# Nanobody designs against a Shewanella response regulator

Target, a response regulator from Shewanella: MVSEQFGTFKEEKSTSKIRVALVDDQQIERQNFASLLSISENIHLQWQAENGEEALKKLEQEKVDVLLCDIRMPTLNGINTVKRIREMNNDLPVIMLTTFSDYQLLVDSISSGANGFLLKDVTYNHLVKAIIHVNDGHYLFSNDILEHISASHYHTSKNTQKSMNISKREHEILSLMAGGFSNQDIAKAIFLAEGTVKNHISTILLKLKSQGRNEAILQALKLSLI

Starting nanobody, numbered sequentially along the chain: QVQLVESGGGLAKPGGSLRLSCVATGTIDSIDDMGWYRQAPGKDRELVAEITDDGSTHYADSVKGRFTISRDDAKNAVYLQMSDLKSEDTAVYYCNILSLEDFDGSSSRVLYWGQGTRVTVSS

Folding the sequences together gives this model.
């Protein structure tokens, strides 16, 4: 009956730190993340694992609040690790750790059920805040990752965007289309339903006088919209 | 800590109206998009309505013409006016708020979710 007065967000966890697990197959990267996590008074590194199979086994044995999981790993990669966690009806918040060179894995990982995405060179402050956000039930995507996916489209003309009546959201969808994202992946990346993305794309096609996705991308490039 | 608090749900008769409110507590760096989603038992969460920072709106086909989304950035709030309610509108309604947040020279998109408010439409 008495409500929490301290700003605690859910169940009573105020006496313990956020329990974090780390999965990364490279010892140096694992040590770097462990060192970053050890600085925080709010985070406890509960266990580490070298691959997805070891991680799944440890998840059965020791509870954690947030999982940090490398995308690229031998044996069982991060994408399949998350999928297996979700197949067990486990809603454990997962942050995927990635590099720019993992582009195709990143696209695939958006649909895996992960709650956040960070680059491996993330700063201490960014990492800690991301862990707190996903522990609170929120989602977080590094904007640098999204901008990298769009970077092949070097120039954007705001005058052309305005004159074509292209909304901010429509421009974002165009950029992701050009980056090779499927409609489903676009929807997940920008937090829309897939049907809504399809509606946006239909509007984009009309505005660009295009009959299909590939033609729309070519028109957008010609017009320096992306 | 940012929390989104929904209110205004409850029981309604078919043809009735409800107004949902969602207010963010805490500090949000900058607000981009705001939206309402719903989840009926045994179904996936689906978009109901979305409003961007420039005021553009999008509605699911099933609610177009019956529901109206609005926002008040000074209050960090998003609203859903629901009219002509139908039994198919029975669901838990969740608000979300998208923020672009800076972290020491890098940035992330943070999607905040509310805890949900139940809407039941029954005769």
């Amino acid at each position: 009956m008495v409500s929490e007065q301290f700003g605690t967000f859910k169940e009573e966890k105020s006496t313990s730190k956020i329990r974090v697990a780390l999965v990364d197959d490279q010892q140096i990267e694992r040590q770097n993340f462990a060192s970053l996590l050890s600085i925080s008074e709010n985070i406890h590194l509960q266990w580490q694992a070298e691959n997805g199979e070891e991680a799944l086994k440890k998840l059965e044995q020791e509870k954690v609040d947030v999982l940090l999981c490398d995308i690229r790993m031998p044996t069982l990669n991060g994408i399949n690790t998350v999928k297996r966690i979700r197949e067990m009806n486990n809603d454990l918040p997962v942050i995927m750790l990635t590099t720019f060179s993992d582009y195709q894995l990143l696209v695939d990982s958006i649909s895996s059920g992960a709650n956040g995405f960070l680059l491996k060179d993330v700063t201490y402050n960014h990492l800690v805040k991301a862990i707190i956000h996903v522990n609170d039930g929120h989602y977080l995507f590094s904007n640098d990752i999204l901008e990298h996916i769009s970077a092949s489209h070097y120039h954007t003309s705001k005058n052309t965007q305005k004159s074509m009546n292209i909304s901010k959201r429509e421009h974002e969808i165009l950029s992701l289309m050009a980056g090779g994202f499927s409609n489903q992946d676009i929807a997940k990346a920008i937090f829309l339903a897939e049907g809504t993305v399809k509606n946006h794309i239909s509007t984009i096609l009309l505005k660009l006088k295009s009959q299909g996705r590939n033609e729309a991308i070519l028109q957008a490039l010609k017009l320096s919209l992306i | 800590q940012v929390q989104l608090v929904e209110s205004g749900g409850g029981l309604a008769k078919p043809g009735g109206s409800l107004r949902l409110s969602c207010v963010a507590t805490g500090t949000i760096d900058s607000i981009d998009d705001m939206g309402w989603y719903r989840q009926a038992p045994g179904k996936d969460r689906e978009l109901v309505a979305e409003i961007t920072d420039d005021g553009s709106t999008h509605y699911a086909d099933s609610v177009k013409g019956r529901f109206t989304i609005s926002r008040d950035d000074a209050k960090n709030a998003v609203y859903l006016q629901m009219s002509d309610l139908k039994s198919e509108d029975t669901a838990v309604y969740y608000c979300n708020i998208l923020s672009l947040e800076d972290f020491d020279g890098s940035s992330s998109r943070v999607l905040y979710w509310g805890q949900g408010t139940r809407v039941t439409v029954s005769s």

All structures and binding outcomes here are computed predictions, not measurements.

## The CDR3 loop

The first design edits the nanobody's CDR3, with asparagine in place of both Phe103 and Ser107, and histidine in place of Arg109. Phe103 rests against target His126 and Lys129, and Ser107 hydrogen-bonds to target Asn143 through backbone and side chain. Arg109 pairs its backbone with target Phe141, hydrogen-bonds to Asn143, touches Leu146 and forms a salt bridge with Glu172. This design ranks far lower than the start, which remains the running best. No reliable binding arrangement emerges. Losing an aromatic ring and a salt bridge together could explain that, but the edits cannot be separated here.

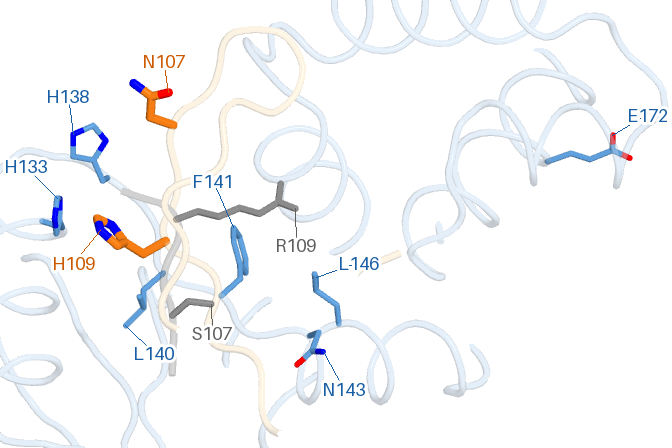
Histidine in place of Arg109 and asparagine in place of Ser107, near target Phe141, Asn143 and Glu172, with old side chains gray, new ones orange and target residues blue. Dashes in these pictures mark polar contacts in a single prediction; some don't hold up in repeat predictions, and the text doesn't count them.

Next comes leucine in place of Phe103 alone, changing the ring that lies on target His126 and Lys129. Predicted binding is weaker, and the placement of the nanobody is again uncertain. Leucine is also hydrophobic, so the patch probably favors a broad, flat ring.

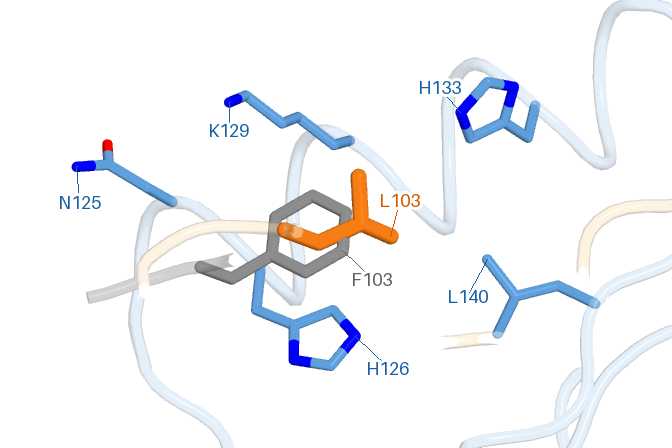
Leucine in place of Phe103, near target His126 and Lys129.

Another design has only asparagine in place of Ser107, the hydrogen-bonding partner of target Asn143. It ranks lower than the running best. The backbone bond survives while the side-chain bond disappears, suggesting that the longer amide fits less well than a compact hydroxyl.

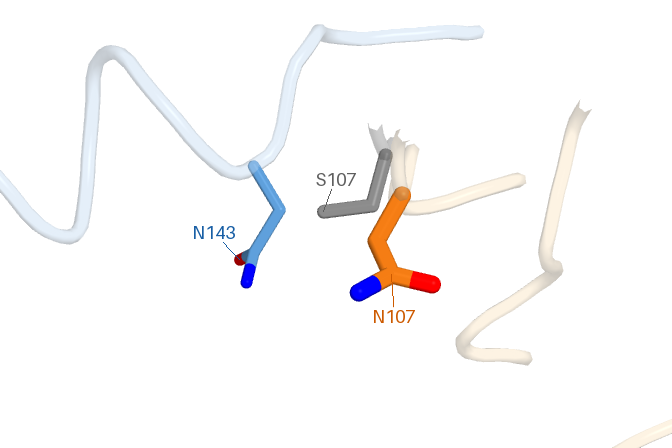
Asparagine in place of Ser107, beside target Asn143.

## CDR1, CDR2 and the CDR3 strand

Tryptophan goes in place of both Asp33 in CDR1 and Leu111 in CDR3. Asp33 forms a salt bridge with target Arg169, while Leu111 pairs its backbone with target Tyr139 and leans on Phe191. The result is expected to be a much weaker binder. The prediction settles on no clear complex, perhaps because of the lost charge pair, crowding by the large rings, or both.

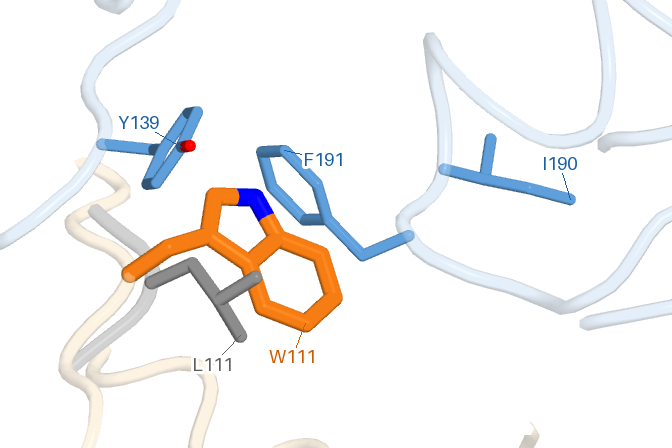
Tryptophan in place of Leu111, laid onto the earlier design's pose, near target Tyr139, Ile190 and Phe191.

The next design combines alanine in place of Thr57 in CDR2 with serine in place of Gly105 and phenylalanine in place of Tyr112 in CDR3. Of the old residues, only Tyr112 makes steady contact, lying against target His133 and His138. This design ranks higher and becomes the running best, carrying all three edits forward. Phe112 keeps the histidine contacts, Ala57 and Ser105 stay clear of the target, and nanobody Asp104 loses its hydrogen bond to target Asn125. The contacts do not explain the gain, and this design alone cannot assign it to one edit.

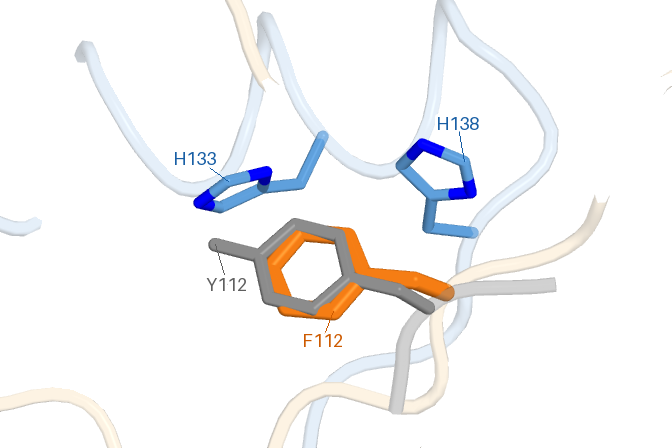
Phenylalanine in place of Tyr112, beside target His133 and His138.

Three CDR3 edits follow: methionine in place of Leu98, arginine in place of Ser107 and glutamate in place of Leu111. Both leucines touch target Phe191, Leu111 also pairs with Tyr139, and Ser107 bonds to Asn143. The combination is predicted to be severely damaging. No dependable complex is modelled. A charge beside hydrophobic Phe191 and a long side chain at 107 are both plausible causes.

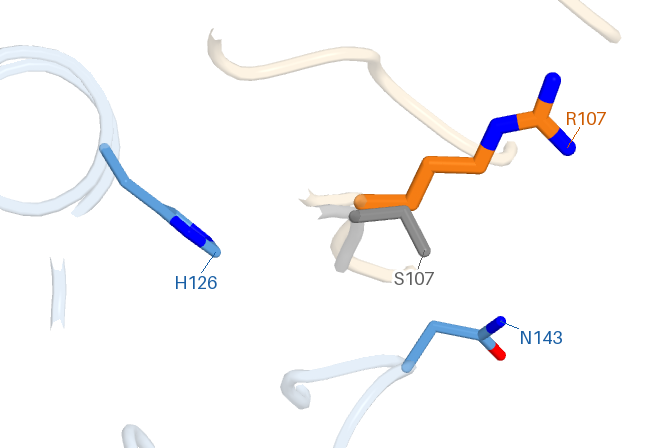
Arginine in place of Ser107, near target His126 and Asn143.

Serine in place of Thr52 in CDR2 is paired with glutamate in place of Asp102 in CDR3. Thr52 only grazes target His200, and Asp102 has no lasting target contact. Predicted binding is stronger, so both edits join the running best. Ser52 brushes target Thr196 and His200, Glu102 remains free, and nanobody Arg109 gains contact with target Ile190. The loops may settle more snugly, though neither edit is tested alone.

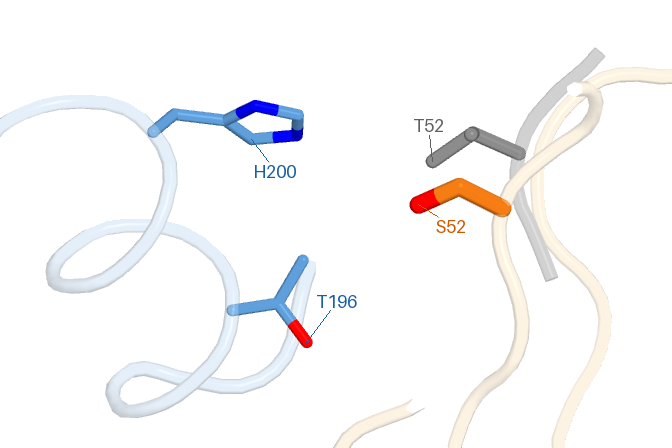
Serine in place of Thr52, near target Thr196 and His200.

## CDR3 along target residues 133 to 143

Tyrosine in place of Phe112 restores the hydroxyl to the ring lying on target His133 and His138. The design ranks lower than the running best. The ring keeps both partners, while nanobody Glu101 gains a hydrogen bond to target His133 and Leu100 loses touch with target Asn143. The hydroxyl finds no bond to the target and may be costly to shield from water. This reversal suggests that Phe112 contributed to the earlier gain.

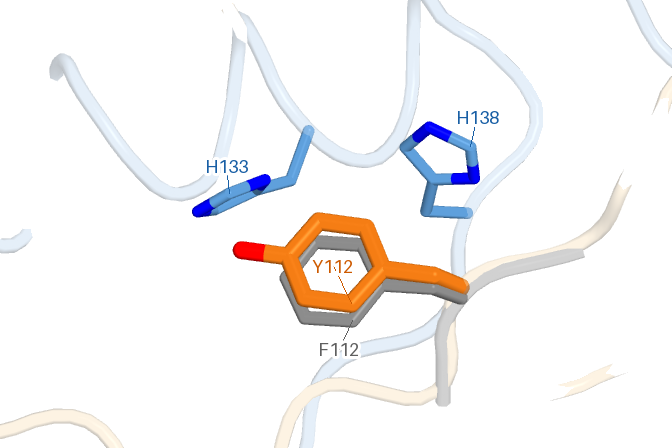
Tyrosine in place of Phe112, beside target His133 and His138.

Tyrosine then goes in place of both Arg109 and Phe112. Arg109 pairs with target Phe141, lies along Leu146, Ile190 and Phe191, and forms a salt bridge with Glu172; Phe112 covers the two target histidines. Predicted binding is far weaker. Tyr112 keeps its contacts, but Tyr109 retains only the backbone bond. The nanobody shifts, pulling its Asp33 and Glu50 away from target Leu192. Since Tyr112 alone costs less, the further drop probably reflects losing arginine's long hydrocarbon stem and charged tip.

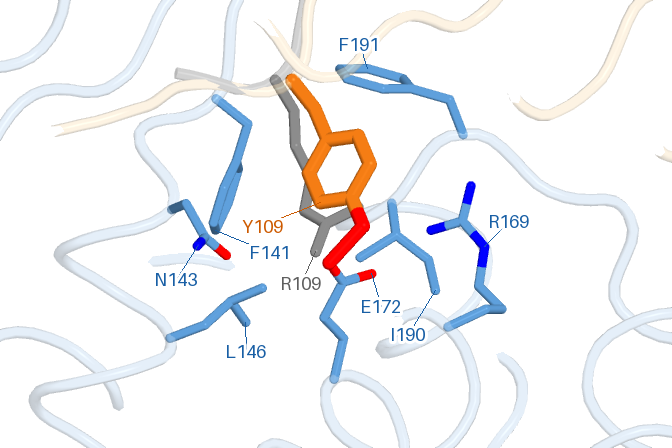
Tyrosine in place of Arg109, near target Phe141, Leu146, Glu172, Ile190 and Phe191.

The following design has aspartate in place of Ser107, which hydrogen-bonds to target Asn143. It is expected to be a much weaker binder than the running best. Yet Asp107 keeps both kinds of hydrogen bond and also presses against Asn143, so the contacts do not account for the loss. A negative charge near target Asp144 may be unfavorable, adding to a size penalty shared with asparagine.

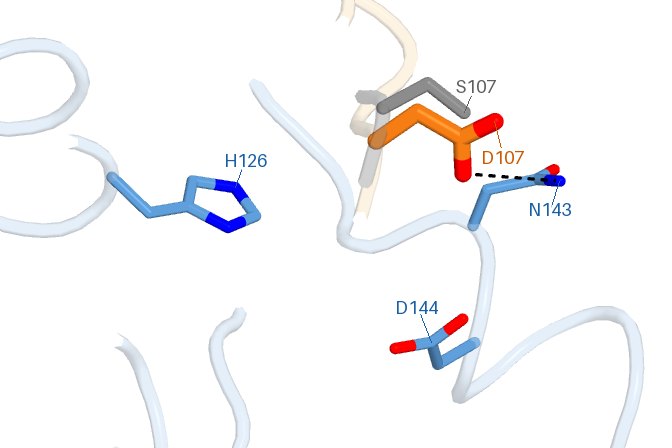
Aspartate in place of Ser107, near target His126, Asn143 and Asp144.

## Around target Arg169 and Gly195

In CDR1, serine goes in place of Asp32, which forms a salt bridge with target Arg169 in the running best. The edit is predicted to be advantageous and is carried forward. Ser32 makes only glancing contact with Arg169, and nanobody Leu98 gains contact with target Leu192. With Asp33 already pairing with that arginine, a neighboring acid may be redundant, and a small neutral residue may allow a closer fit.

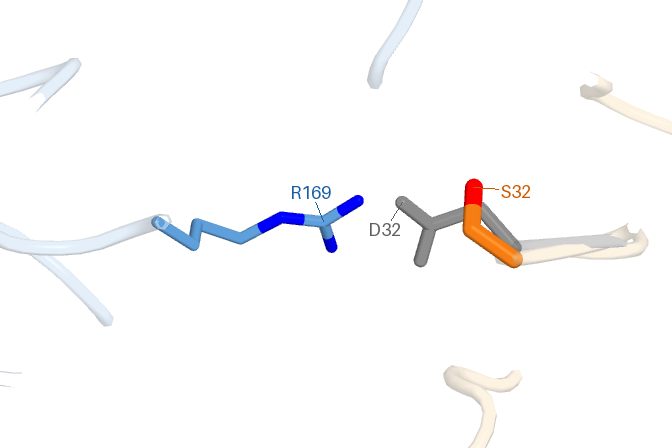
Serine in place of Asp32, near target Arg169.

Arginine in place of Asp33 comes with glycine in place of Asp104. Asp33 holds target Arg169 and touches Leu192, whereas Asp104, in CDR3, only skims target Asn125. The design ranks far lower. The nanobody moves: Arg33 bonds to the backbone of target Ser224, Leu225 and Ile226, and Gly104 has no steady partner. Nanobody Leu47 and Glu50 leave target Ala193, CDR2 finds new contacts at target Lys168 and His171, and nanobody Asp44 approaches the like-charged target Asp185. Repulsion between Arg33 and Arg169 could drive the move, although a more flexible CDR3 may contribute.

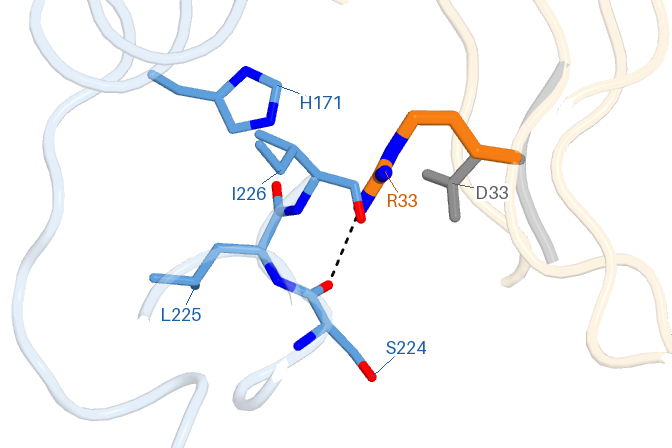
Arginine in place of Asp33, with the old binder laid onto the new pose, near target His171, Ser224, Leu225 and Ile226.

Next is tyrosine in place of Ser32, which lightly touches target Arg169. Predicted binding is weaker than for the running best. Tyr32 gains no firmer hold on the arginine. Nanobody Glu101 and Phe103 add contacts with target His133 and Asn125, respectively, but Glu50 and Leu98 lose target Leu192, and Arg109 loses target Ile190. The bulky ring probably disturbs the fit against that hydrophobic patch.

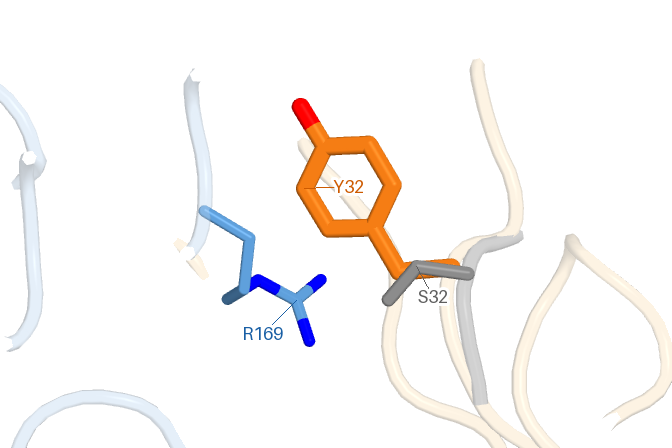
Tyrosine in place of Ser32, near target Arg169.

Tyrosine in place of His58 in CDR2 is combined with leucine in place of Ser106 and proline in place of Leu111. His58 sits against target Gly195, Ser106 hydrogen-bonds to target His126, and Leu111 engages target Tyr139 and Phe191. This design ranks far lower, and its position on the target is unresolved. Proline lacks the backbone NH used in strand pairing and leucine lacks serine's hydroxyl, but no single edit can be blamed.

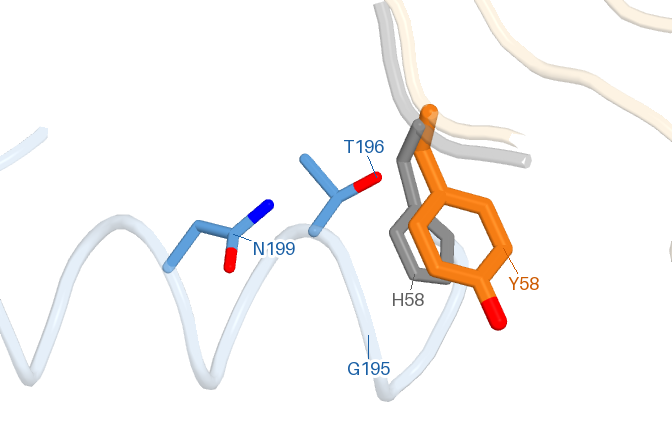
Tyrosine in place of His58, laid onto the earlier design's pose, near target Gly195, Thr196 and Asn199.

## What the target wants from a binder

The best design overall carries Ser32, Ser52, Ala57, Glu102, Ser105 and Phe112. It ranks far higher than the start, and its interface is predicted with confidence.

Final sequence: QVQLVESGGGLAKPGGSLRLSCVATGTIDSISDMGWYRQAPGKDRELVAEISDDGSAHYADSVKGRFTISRDDAKNAVYLQMSDLKSEDTAVYYCNILSLEEFDSSSSRVLFWGQGTRVTVSS

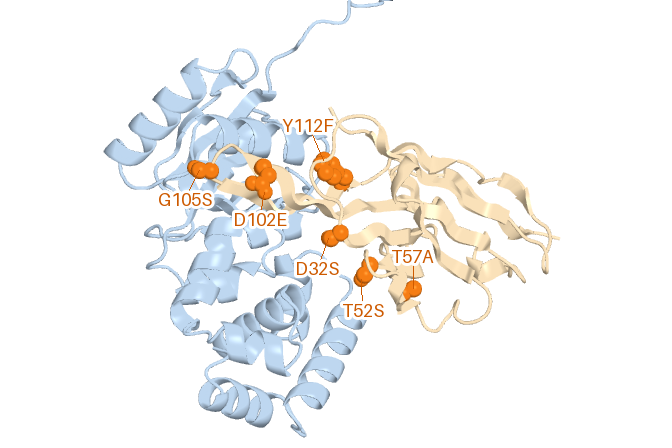
The whole final complex, with the target pale blue, the nanobody pale orange and side chains that differ from the start as orange spheres.

The predictions favor a CDR3 that runs alongside the target's strand, with nanobody Ser107, Arg109 and Leu111 pairing their backbones with target Asn143, Phe141 and Tyr139. They prefer a small, neutral side chain at 107 and arginine at 109, reaching across hydrophobic residues to target Glu172. Phenylalanine suits both 103, against target His126 and Lys129, and 112, against target His133 and His138.

The modelled interface also uses nanobody Leu98 and Leu111 on target Phe191, Asp33 opposite target Arg169, and Glu50 against target Leu192, Ala193 and Thr196. Edits at 33, 98 and 111 appear only in combinations, so their individual requirements are less certain. The favorable edits lie at the rim or away from the target, including a small serine at 32. The predictions argue against bulk at 32, larger or charged residues at 107, a hydroxyl on the ring at 112, and combinations that remove Asp33, Arg109 or Leu111.